# Shaping a minibinder for the protease Prp

Prp from Mycoplasmatota is a cysteine protease involved in ribosomal protein processing. The site considered here is mostly helical, with adjoining loops, and the binder has 67 residues in three helices.

Target sequence: MTKATFDYQIPESIRFEIVGHAHFAKKGQDIVCSAISTAVFTTLNLLDNILEKEQYQLNSDEQKGIIQYAIKEPHEIVIKIVDNLYRILAMIAEDYPNNLKLTKKIAQN

Starting binder and initial lead: DEELEELMIEAMASTVYIKYLGKSPEEFKKKKPLVKKLGREKLEELEENGGTYIDFFRKFAEAIENV

All structures and binding effects here come from computation, not experiment. Substitutions are always in the binder, and the residues they touch are the target's.

## A11E, T52Q, I54Q and R58L

Binder A11 touches target L46, T52 touches D95, R58 touches I31, and I54 sits against I31, V32 and Y96. If tested, this design should fall far behind the current lead. E11 and both glutamines gain hydrogen bonds, but Q54 leaves I31 and V32, suggesting that polar contacts poorly replace this hydrophobic packing.

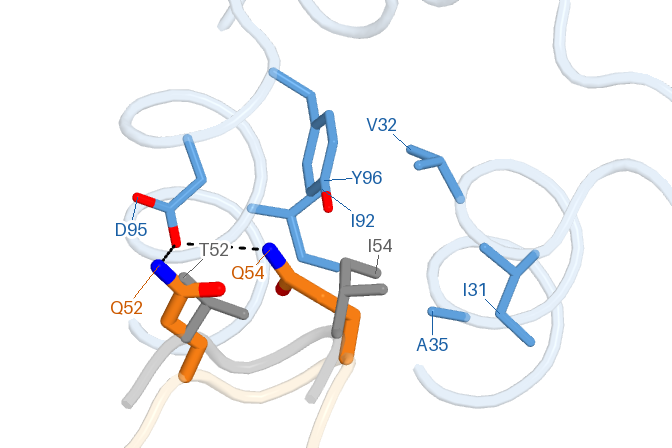
I54Q and T52Q near target I31, D95 and Y96, with old side chains gray, new ones orange and target residues blue. Here and below, any dashes link polar atoms that lie close in one sampled model; the description keeps to bonds found in a majority of the models.

## K19R, Y20V and Y53F

K19 grazes target K26, Y20 contacts K26, K27 and S34, and Y53 rests on I88, M91 and I92. Predicted binding is greatly impaired. R19 and V20 reach F24, while a backbone hydrogen bond to K27 disappears and F53 leaves M91. No single cause is isolated.

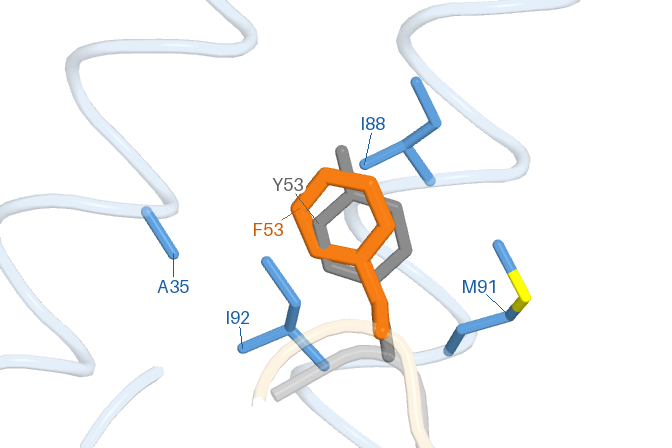
Y53F beside target A35, I88, M91 and I92.

## L7A, V16F, R58K and E65K

L7 and V16 brush the target, R58 touches I31, and E65 forms a salt bridge with K27. The computed effect is strongly unfavorable. F16 meets T38 and K58 keeps I31, but the charge reversal removes the salt bridge, a plausible cost.

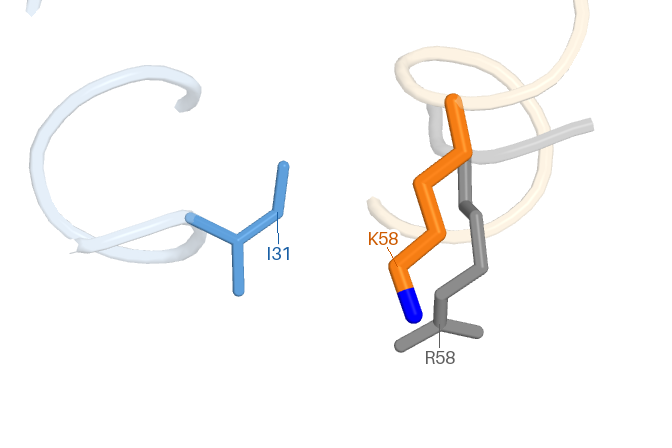
R58K beside target I31.

## M8L, Y53F and F57N

M8 touches target I81 and N84, Y53 lies against I88, M91 and I92, and F57 covers I31, S34, A35 and T38. The model predicts much weaker binding. L8 shifts to L46, and N57 hydrogen-bonds to T38 but leaves I31 and S34. Losing the broad ring may hurt.

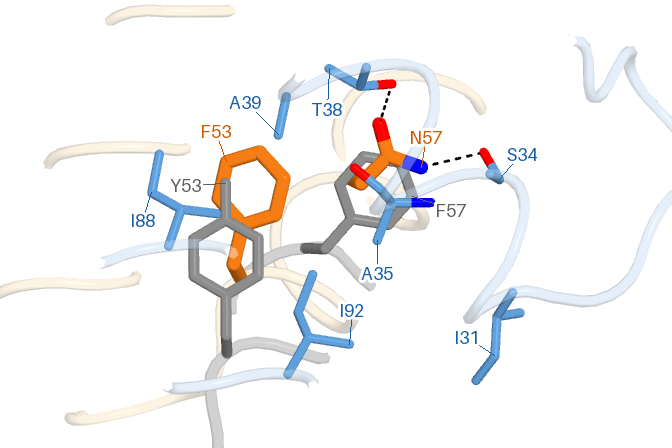
Y53F and F57N near target A35, T38 and I88.

## M8V, T52E, F57A and E65Q

The original residues touch target I81, D95, T38 and K27, respectively, among others. This design is expected to trail the current lead badly. It has no reliable modelled placement, so contacts cannot explain why.

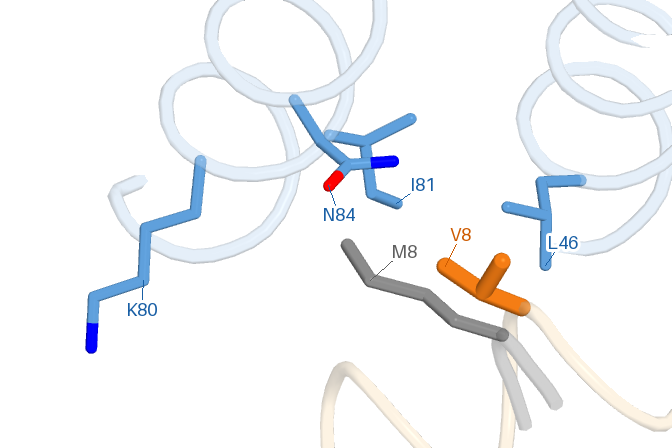
M8V near target L46, I81 and N84.

## M12L, Y20E and I54L

M12 skims target T42, Y20 holds the K27 backbone, and I54 meets I31, V32 and Y96. Modelled binding is severely impaired. The bound arrangement is too uncertain to interpret.

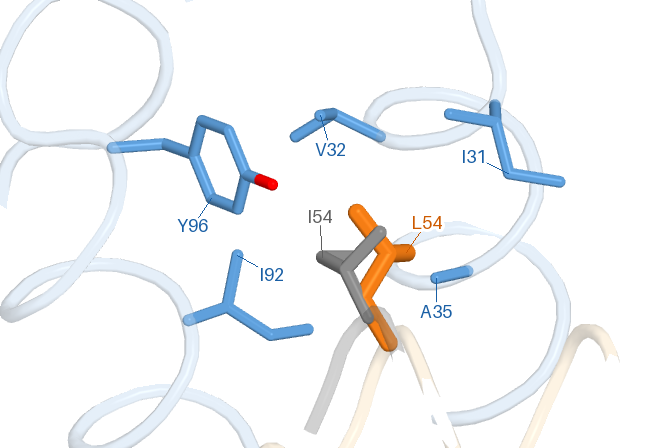
I54L near target I31, V32 and Y96.

## K19Y, Y20A, G39L and I54V

K19 and Y20 lie by target K26, I54 touches V32 and its neighbors, and G39 has no stable contact. The predicted effect is unfavorable. Y19 reaches F24 and V54 trades V32 for I92, but little A20 hardly reaches the target, which may contribute.

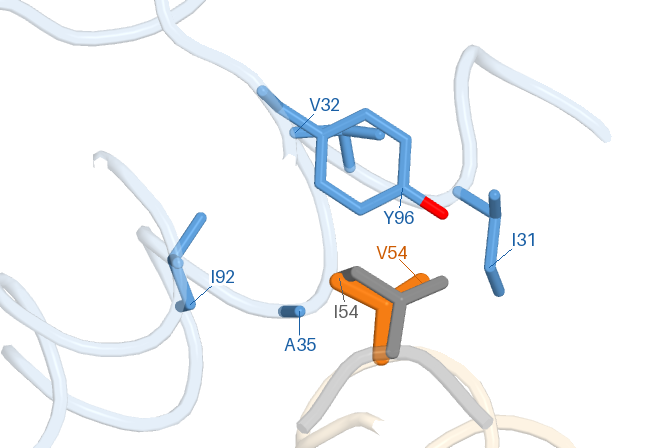
I54V among target I31, V32, I92 and Y96.

## K19M, L21V and F57Q

K19 and L21 graze target K26 and K27, while F57 spans I31 to T38. The model returns far poorer binding. M19 gains F24 and F41, but Q57 keeps only A35 and T38, again suggesting that this surface prefers a ring.

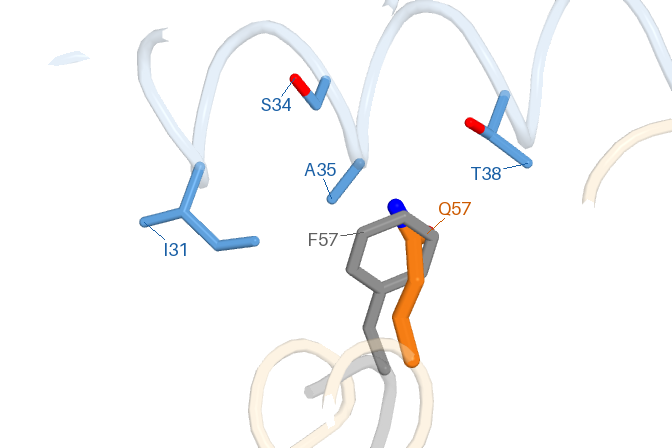
F57Q against target I31, S34, A35 and T38.

## M8W, S14E, Y20V and F57Y

M8 touches target I81 and N84, S14 lacks a steady partner, Y20 holds K27, and F57 covers I31 to T38. This design is predicted to come out ahead, and becomes the current lead.

W8 reaches L46 and I88, E14 hydrogen-bonds to N45, and V20 meets F24. Y57 keeps the ring's contacts and adds hydrogen bonds to S34 and T38. Tyrosine plausibly suits this mix of hydrophobic and hydroxyl-bearing residues, though the four substitutions share the credit.

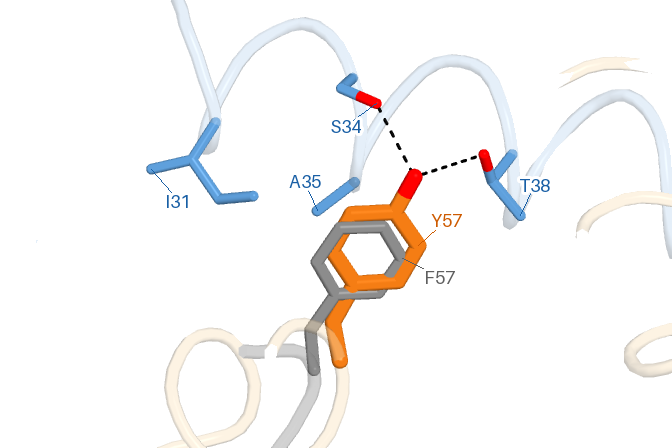
F57Y against target I31, S34, A35 and T38.

## D1Y, E14V, I54T and Y57F

D1 lies near target K80, E14 bonds to N45, I54 touches I31, V32 and Y96, and Y57 bonds to S34 and T38. Computed binding is sharply impaired. Hydrogen-bonding groups vanish at binder positions 14 and 57, but without a dependable structure the cause stays open.

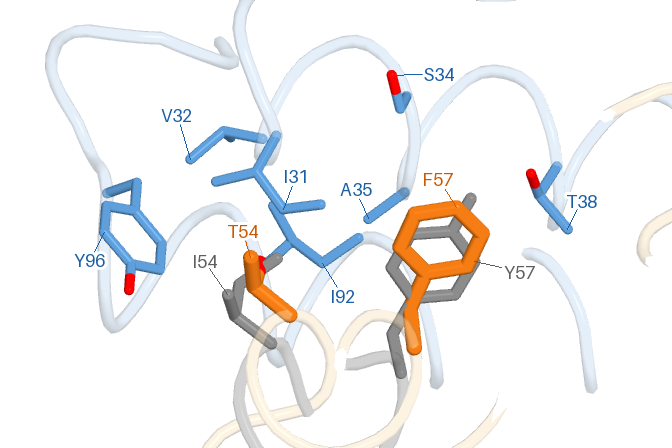
Y57F and I54T near target S34, T38 and Y96.

## L7F, V16A, K19R and I54T

L7 and V16 skim the target, K19 touches F24, and I54 rests on I31, V32 and Y96. The modelled effect is highly unfavorable. R19 moves to F41, and binder Y57 loses its S34 bond. T54 keeps the same neighbors, but its hydroxyl may suit that hydrophobic patch poorly.

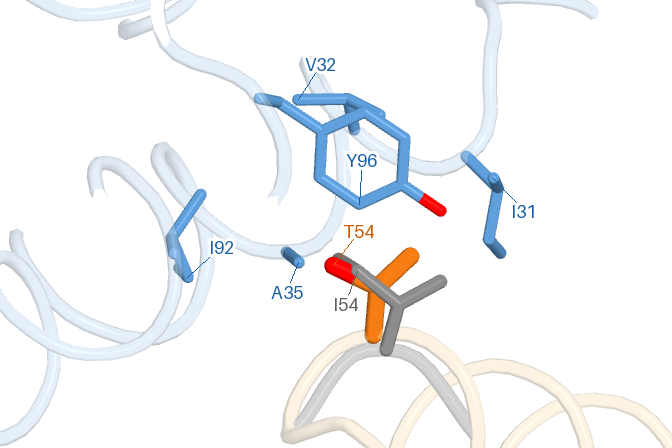
I54T beside target I31, V32 and Y96.

## M12F, K19R, E44K and I54V

M12 grazes target T42, K19 touches F24, E44 has no lasting contact, and I54 meets I31, V32 and Y96. The model predicts improved binding, making this the current lead. F12 settles on T38, R19 adds F41, and V54 exchanges V32 for I92. Broader packing along the binder's first helix may be responsible.

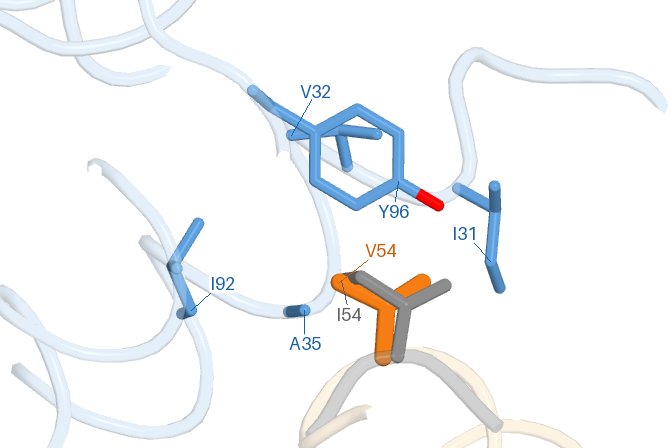
I54V among target I31, V32, I92 and Y96.

## K42V, Y53F and Y57F

K42 has no steady partner, Y53 touches target I88, M91 and I92, and Y57 bonds to S34 and T38. This design is expected to finish about level with the current lead, which stays. F57 keeps its packing without the hydrogen bonds, while F53 adds A35 and A39, perhaps compensating.

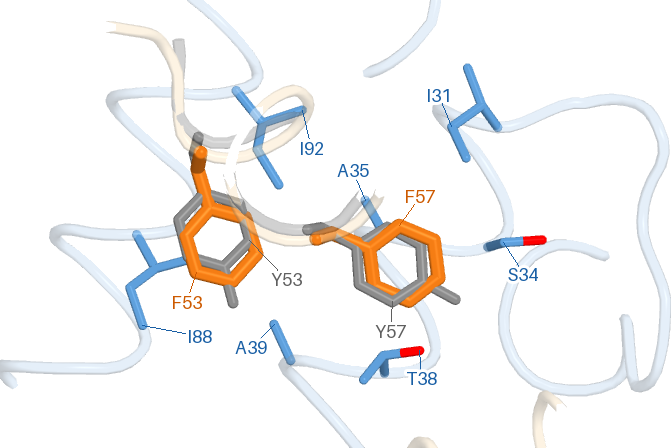
Y57F and Y53F near target S34, T38, A39 and I88.

## E14Q, V20G, V54I and R58L

E14 bonds to target N45, V20 brushes the F24 loop, V54 touches I31, I92 and Y96, and R58 meets I31. Predicted binding is impaired. Q14 loses N45, I54 trades I31 for V32 and A35, and binder Y57 loses its T38 bond. These losses may outweigh new bonds elsewhere.

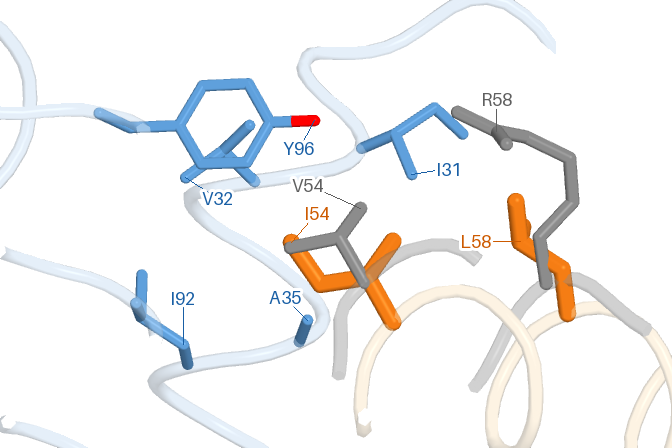
V54I and R58L near target I31, V32 and Y96.

## L7N, W8F and F12Y

L7 grazes target L46, W8 contacts T42, L46 and I88, and F12 touches T38. The computed effect is unfavorable. F8 keeps the same partners and Y12 adds T42, so their contacts explain little. Elsewhere, binder T15 leaves F41 and Y57 loses its T38 bond, which may matter.

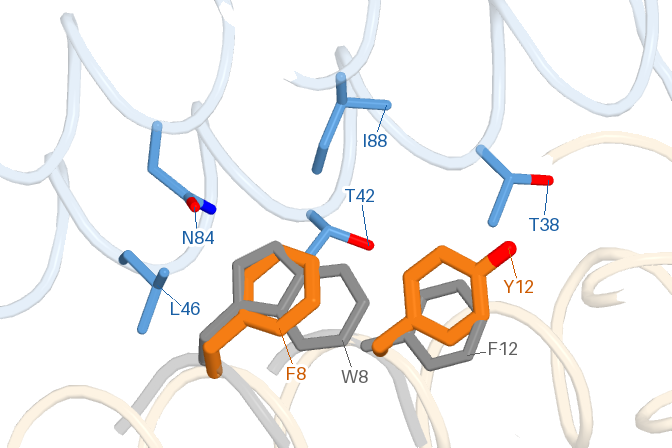
W8F and F12Y beside target T38, T42, L46 and I88.

## T15L, G39L and A61V

T15 touches target F24, T38 and F41 and hydrogen-bonds to T42, while G39 and A61 make no stable contact. The model predicts stronger binding, and this becomes the current lead. L15 gives up the hydrogen bond and nestles against F24, F41 and T42. Leucine plausibly suits the two aromatic rings, although L39 and V61, still without steady partners, could help indirectly.

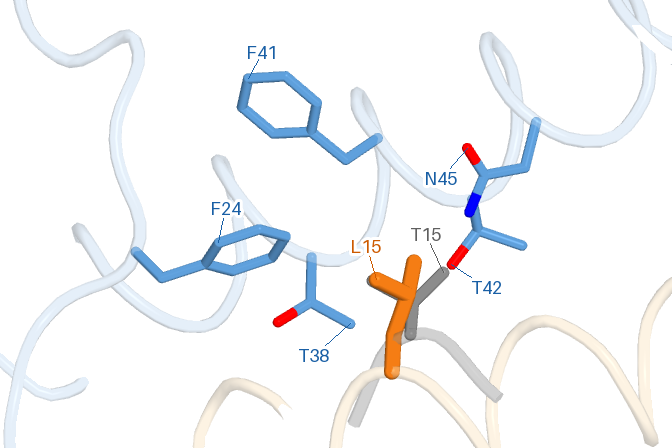
T15L among target F24, F41 and T42.

## The best design

That lead is the best overall, with predicted binding far better than the start. It carries M8W, M12F, S14E, T15L, K19R, Y20V, G39L, E44K, I54V, F57Y and A61V.

Final sequence: DEELEELWIEAFAELVYIRVLGKSPEEFKKKKPLVKKLLREKLKELEENGGTYVDFYRKFVEAIENV

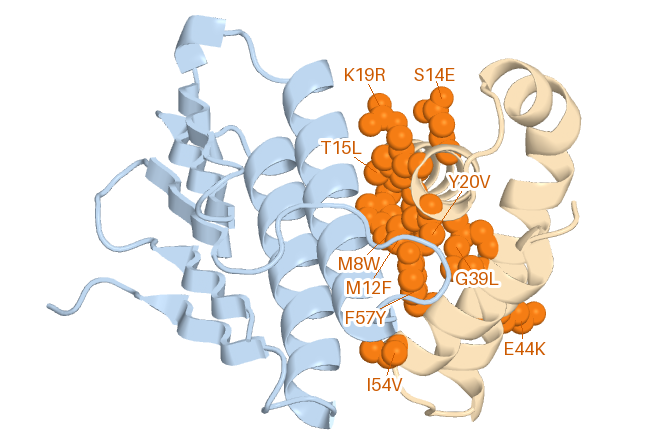
The final complex, with the target pale blue, the binder pale orange and side chains that differ from the start as orange spheres.

## What Prp wants from a binder

The predictions favor hydrophobic packing from two binder helices, though substitutions always came in groups, so individual preferences are inferences. On the first helix, they favor large aromatics at 8 and 12, facing target T38, T42, L46 and I88, and leucine at 15 against F24 and F41.

On the third helix, they favor an aromatic at 53 against target I88, M91 and I92, and valine or isoleucine at 54 beside I31 and Y96. Position 57 suits a ring across I31 to T38, where tyrosine adds hydrogen bonds that appear optional. Glutamate at 65 pairs with target K27.

The predictions argue against polar side chains at binder position 54, removing the ring at 57, and giving up the negative charge at 65. Extra hydrogen bonds seem a poor exchange for lost packing.